The target was an archaeal dihydroneopterin aldolase.

Target sequence: MDIEDRYFKNISSRERVIFEGAITMGALFHQFVGTPVNSENAETLEKSIKEAMELQPCIEEVEVKIDRKMLEEAKSKFNYVSLNGDMLDIRVVSKYADKKAVLRMEYIEELKYPLMYVEDINE

Starting nanobody, numbered sequentially along the chain: EVQLVESGGGVVQPGGSLRLSCAASGFTFSSSNMSWVRQAPGKGPEWVSSILAVAGITLYADSVKGRFTISRDNSKNTLYLQMNSLRPEDTALYYCARDPPIGEVLEEVEGGLHSSQGTLVTVSS

Modelled complex:
Amino acid sequence: MDIEDRYFKNISSRERVIFEGAITMGALFHQFVGTPVNSENAETLEKSIKEAMELQPCIEEVEVKIDRKMLEEAKSKFNYVSLNGDMLDIRVVSKYADKKAVLRMEYIEELKYPLMYVEDINE
Amino acid sequence: EVQLVESGGGVVQPGGSLRLSCAASGFTFSSSNMSWVRQAPGKGPEWVSSILAVAGITLYADSVKGRFTISRDNSKNTLYLQMNSLRPEDTALYYCARDPPIGEVLEEVEGGLHSSQGTLVTVSS
Repeated sequence: MDIEDRYFKNISSRERVIFEGAITMGALFHQFVGTPVNSENAETLEKSIKEAMELQPCIEEVEVKIDRKMLEEAKSKFNYVSLNGDMLDIRVVSKYADKKAVLRMEYIEELKYPLMYVEDINE
Repeated sequence: EVQLVESGGGVVQPGGSLRLSCAASGFTFSSSNMSWVRQAPGKGPEWVSSILAVAGITLYADSVKGRFTISRDNSKNTLYLQMNSLRPEDTALYYCARDPPIGEVLEEVEGGLHSSQGTLVTVSS
């Protein structure tokens, strides 16, 4: 029994790369928001998130950037702050068969919101 | 009801080791991010280390990196902090905390540092 035929036959490779990228993006957001972060551990956290998420099915690349300016502006009397979505700039590349999709999360100033969207799909 | 009970503190000479434990109950431990925070006499709280539920990712403050190791045993609902090469500046009251993490919301989170006694670590020659 082929898992692909049983559970994924009703969607194309194009739809599959969007699906896998989107669930990875959502999981990243919900699992890492709230994590203690400061200027000294931000780079380590970026690398750890990248490595953990790149192990997901159909994920070719994850890039994570934590906005150092927002991090500094959010500083408190403690040596850390809680990571929030506004500080995150995320790029996820998913691949399945000959299809590749690029998904993004970034803070959009005019919306005042960290928007998740599909930036590009190659043919 | 959420309960976090710290233990394992004591008096130790510089260069010594201690292992702290945090027994957790009242929430789904295995899916929670967990942290150690310490408070030295006369100072504010300082984040020490975190272990995330995702892939066991661990994070450390620079002051303890390479000397302390955070770990968890989900079958026992227990968080640990192995402290090696202890220094006098590690002297503090140590607390464990769950998600949401420590930071600006410490005083707003019921059951955080304000609701537990912590475990005292004294490093003195």

All structures and outcomes here were computed predictions, and binding was never measured.

The first variant, E110->D in the starting nanobody, left predicted binding essentially unchanged. Neither acidic side chain kept a steady contact with the target, so shortening it probably had little to disturb. The binder's E107 gained contact with target F78, but the starting design remained the current lead.

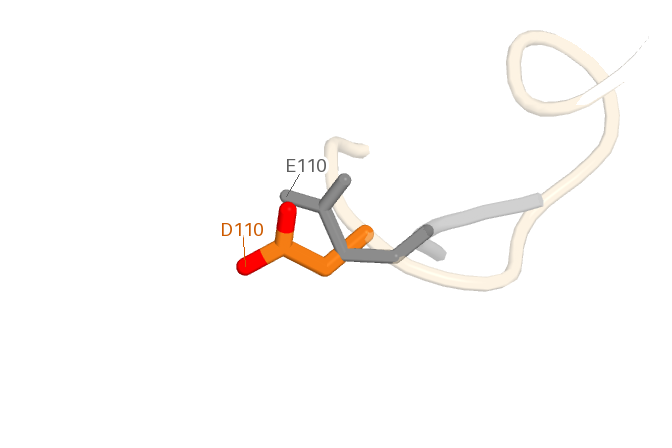
E110->D, with the old side chain gray and the new one orange; target residues, blue in these close-ups, were too distant to be drawn here. Throughout, dashed lines are the polar contacts of just the one model drawn; the text goes by what most predictions agree on, which may be fewer bonds.

The replacement P100->E was predicted to improve binding. The proline had no lasting target contact, and the glutamate only grazed target G34. However, the pose shifted: binder I102 gained a backbone-to-backbone hydrogen bond with G34 and packed against target P36, while binder D62 traded contact with target E40 for a backbone hydrogen bond to target Y80. Removing the rigid proline may have let the loop settle differently. This variant became the current lead.

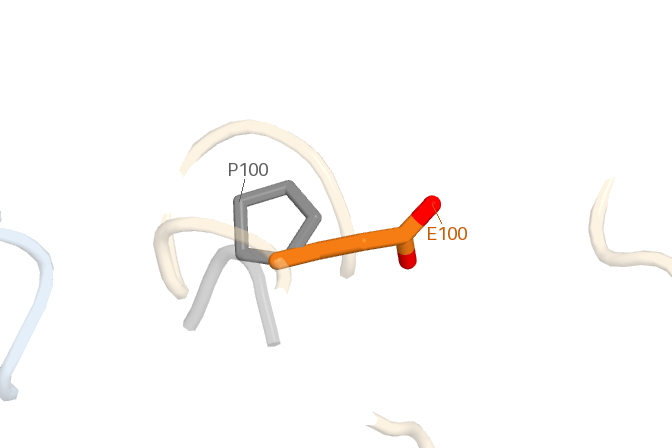
P100->E, with no target residue near enough to be shown.

With L59->G, predicted binding was far weaker than for the current lead. The leucine had rested against target T35 and L45, and the glycine variant could not be placed reliably on the target. Glycine removes the whole nonpolar side chain and loosens the backbone, either of which could account for the loss. L59 was kept.

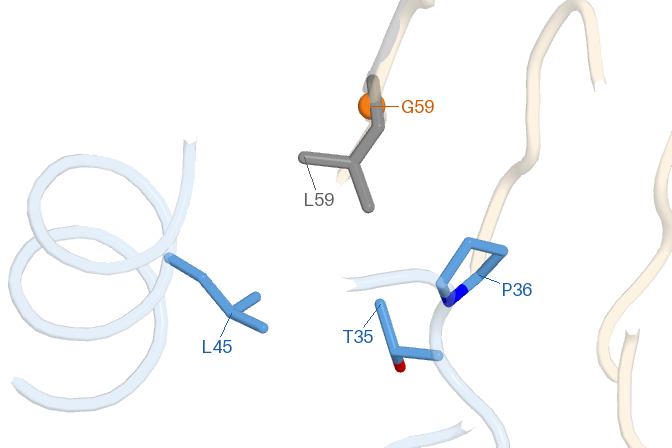
L59->G beside target T35, P36 and L45.

N33->R was expected to have little effect on affinity. The binder's asparagine had hydrogen-bonded to the backbone of target Q31, whereas arginine bonded to the backbone of target V33 and lay against G34. Binder D62 lost its backbone bond to target Y80. One way of engaging the target backbone apparently substituted for another, and the lead was unchanged.

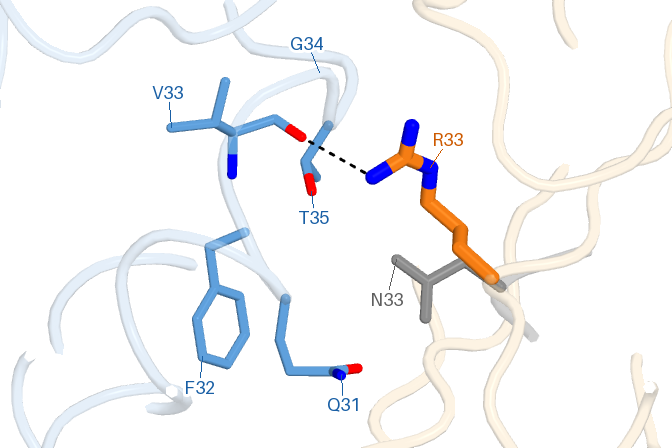
N33->R with the target stretch from Q31 to T35.

The V54->I variant was about as good a predicted binder as the current lead. Isoleucine preserved the valine's packing against target Q31 and F32 and also reached L28. The site seemed to have room for the extra carbon without rewarding it, and V54 stayed.

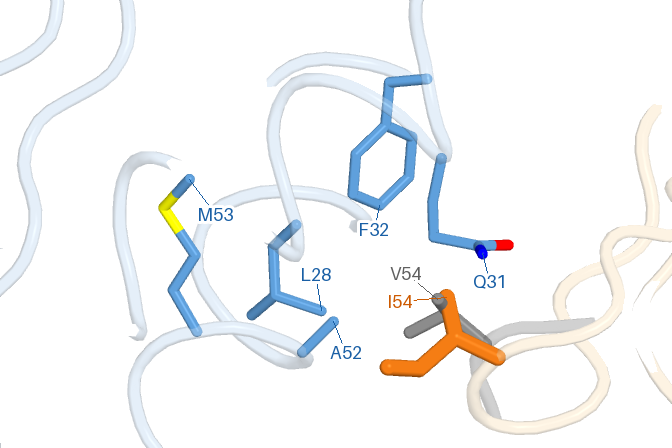
V54->I among target L28, Q31, F32, A52 and M53.

N33->Q was predicted to impair binding. Where asparagine had bonded to the backbone of target Q31, the glutamine variant yielded no dependable pose, so its contacts could not be read. Glutamine carries the same amide one carbon farther out, which may have suited the local geometry less well. Length alone was an unlikely cause, since arginine had been tolerated. The replacement was dropped.

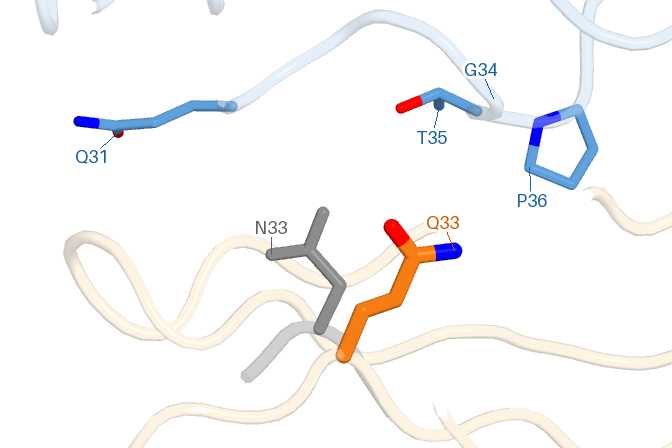
N33->Q near target Q31, G34, T35 and P36.

A55->I made no appreciable difference to predicted binding. Alanine had just brushed target A52, while isoleucine packed against both A52 and F32 of the target. Binder D62 lost its backbone bond to target Y80. As at position 54, more nonpolar contact brought no net gain, and the current lead stood.

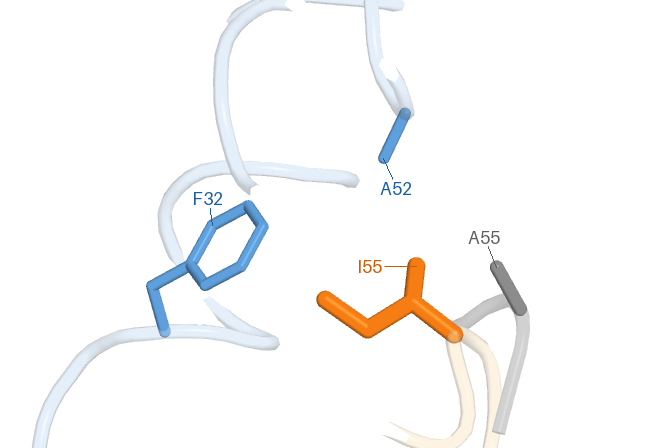
A55->I next to target F32 and A52.

Together, L59->F and I102->L were predicted to destabilize the complex. In the lead, L59 packed against target T35 and L45, while I102 touched target P36 and made backbone hydrogen bonds with G34 and S82. The variant's position on the target was uncertain. A bulky ring at 59 or altered branching at 102 might have spoiled the fit, but their effects could not be separated. Neither was carried forward.

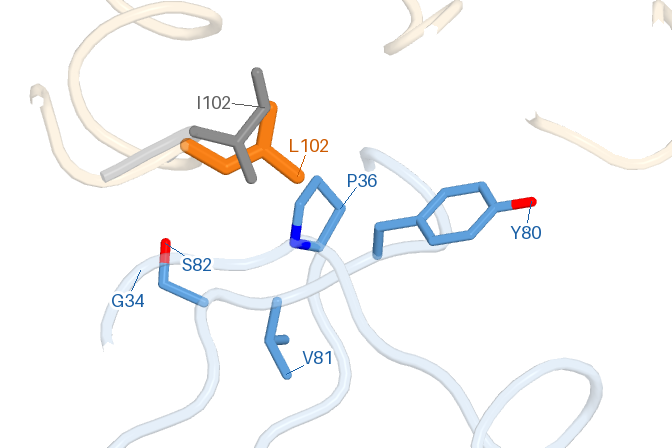
I102->L with target G34, P36, Y80, V81 and S82.

V54->Y left the expected affinity about level. Valine had packed against target Q31 and F32. Tyrosine gave up F32 but lay against target L28, Q31, A52 and Q56, with a backbone hydrogen bond to Q31 and further bonds to Q56 and the A52 backbone. These richer contacts did not explain the flat result, although polar groups must shed water to form such bonds, which can offset their benefit. The lead kept valine.

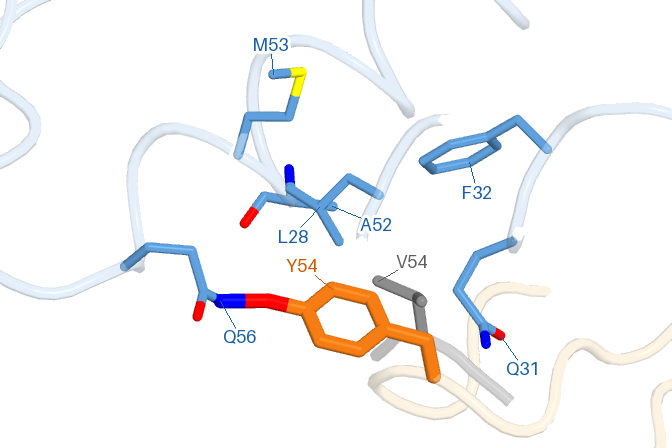
V54->Y among target L28, Q31, F32, A52, M53 and Q56.

The P101->D variant was a far better predicted binder. Proline had lightly touched target G34 and S82, and aspartate held no steady target contact at all. Elsewhere, binder W47 gained a backbone hydrogen bond to target N79, binder S50 met target P36, and binder D62 returned to target E40. The backbone bonds from D62 to target Y80 and from binder I102 to target G34 and S82 disappeared. The benefit was therefore probably indirect: as at position 100, replacing proline with an acidic residue may have let the nanobody seat itself better. This became the current lead, carrying E100 and D101.

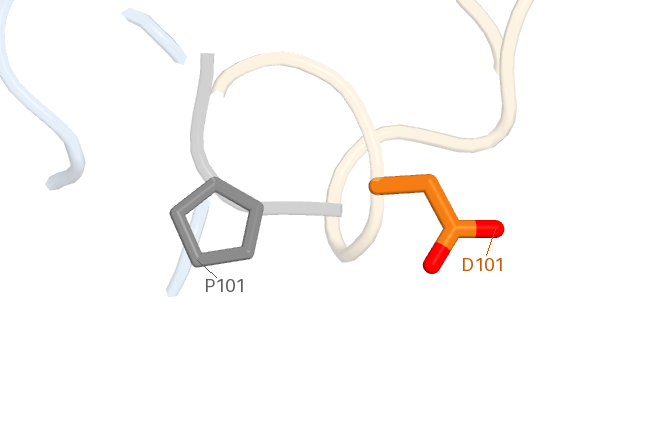
P101->D, with the old binder laid onto the new pose and no target residue close enough to be drawn.

Combining I57->V with I102->F was expected to reduce affinity. The shorter valine still reached target S48 but lost F32, while phenylalanine touched target P36 and Y80 just as I102 had. Binder W47 lost its bond to target N79, and binder S50 and L52 parted from target P36 and T35, respectively. New contacts from binder L59 to target T44 and binder E110 to target F78 apparently did not compensate. Either replacement could have been responsible, and both were discarded.

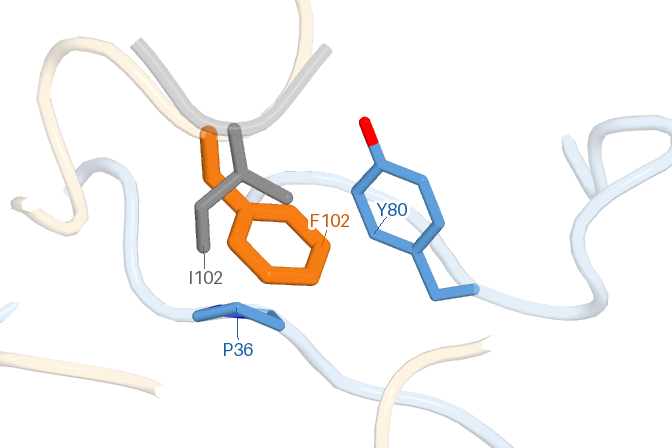
I102->F beside target P36 and Y80.

N33->Q, now made in the lead containing D101, again gave weaker predicted binding. This time glutamine retained the bond to the backbone of target Q31 and added one to target T35, so the contacts offered no clear explanation. Fitting a longer amide to the same backbone partner may have carried a conformational cost. N33 was retained.

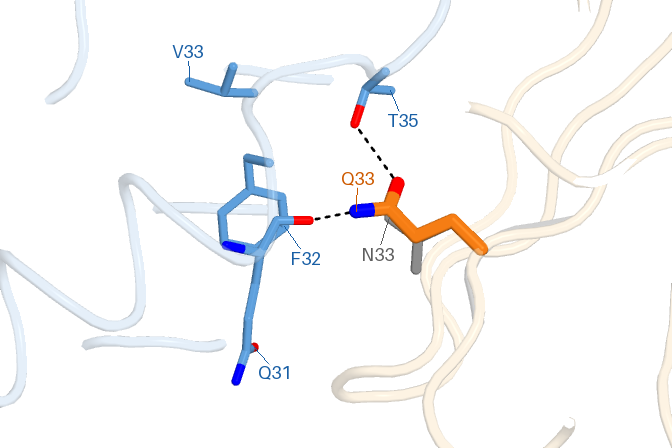
N33->Q with target Q31, F32, V33 and T35.

The pair G103->N and L106->V was predicted to stabilize the complex. Glycine had offered a backbone hydrogen bond to target Y80, whereas asparagine bonded to both Y80 and S82. Valine maintained the leucine's packing against target F78 and Y80. Binder E110 gained contact with F78, while binder S50 and I102 left target P36 and binder E107 lost its salt bridge to target K77. An amide plausibly suited the polar groups around Y80 and S82, though this variant alone could not assign the credit. Both replacements entered the current lead.

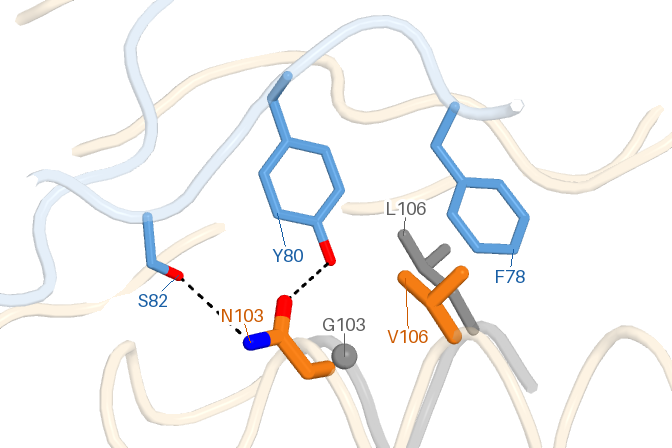
G103->N and L106->V with target F78, Y80 and S82.

The reversal V106->L left predicted binding much the same. Both side chains lay against the rings of target F78 and Y80. With leucine, binder E107 regained its salt bridge to target K77, binder L59 touched target N41, and binder E110 left F78. Since either residue served at 106, the preceding gain most likely came from N103. The lead retained V106.

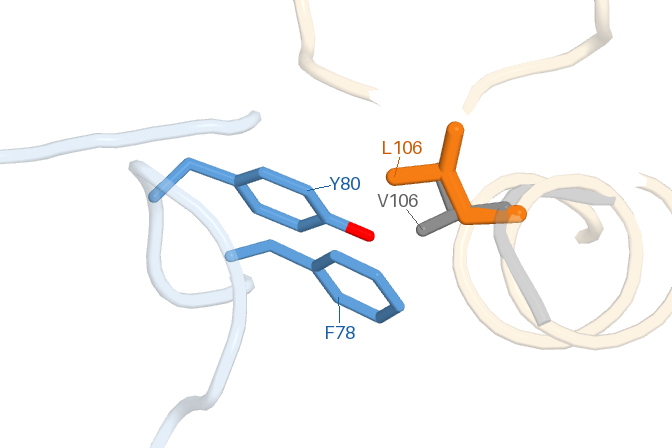
V106->L against target F78 and Y80.

I102->W produced a far poorer predicted binder. Isoleucine had packed against target Y80, and tryptophan reached both Y80 and P36. Yet binder N103 lost its hydrogen bond to Y80, binder V54 lost target F32, and binder W47 lost its bond to target N79 while gaining contact with N41. The large ring seemed to gain local contact by unsettling the wider interface, and it was not adopted.

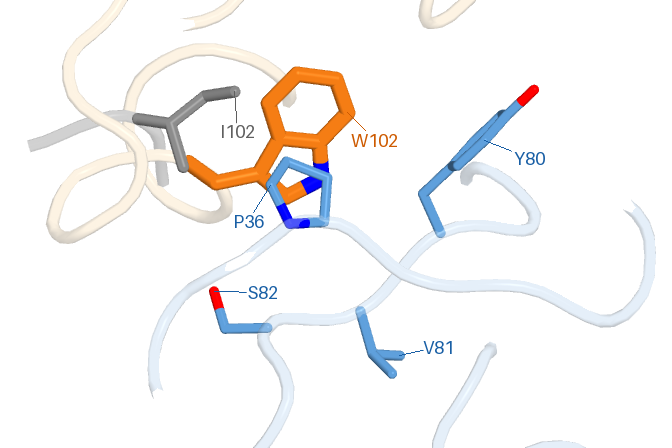
I102->W with target P36, Y80, V81 and S82.

The best design overall thus carried P100->E, P101->D, G103->N and L106->V, and its predicted binding was far stronger than that of the starting nanobody, with a confidently modelled interface.

Final sequence: EVQLVESGGGVVQPGGSLRLSCAASGFTFSSSNMSWVRQAPGKGPEWVSSILAVAGITLYADSVKGRFTISRDNSKNTLYLQMNSLRPEDTALYYCARDEDINEVVEEVEGGLHSSQGTLVTVSS

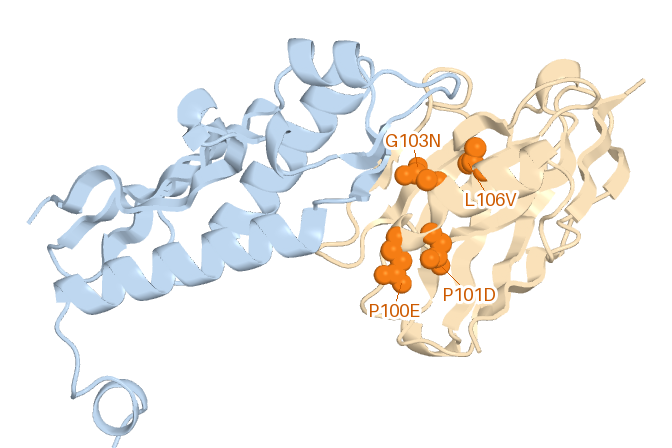
The whole final complex, with the target pale blue, the binder pale orange and side chains that differ from the start as orange spheres.

For this target, the predictions favored nonpolar binder side chains over two regions. Binder L52, V54 and I57 gathered around target F32, with binder L59 on the helical target residue L45. Binder P45, W47, I102 and V106 covered the target loop bearing F78 and Y80, with W47 also touching target P36 and making a backbone bond to N79. The favored polar partners were short amides: binder N33 for the backbone of target Q31, and binder N103 for target Y80 and S82. Binder E110 formed a salt bridge with target K77 in the final model, and acidic residues were preferred to proline at binder positions 100 and 101 despite making little direct contact.

The predictions argued against glycine at binder position 59, glutamine at 33 and tryptophan at 102. Isoleucine was the safest choice at 102, although leucine and phenylalanine were tried only alongside other replacements. Extra bulk at 54 or 55 was tolerated without benefit, and either valine or leucine suited 106.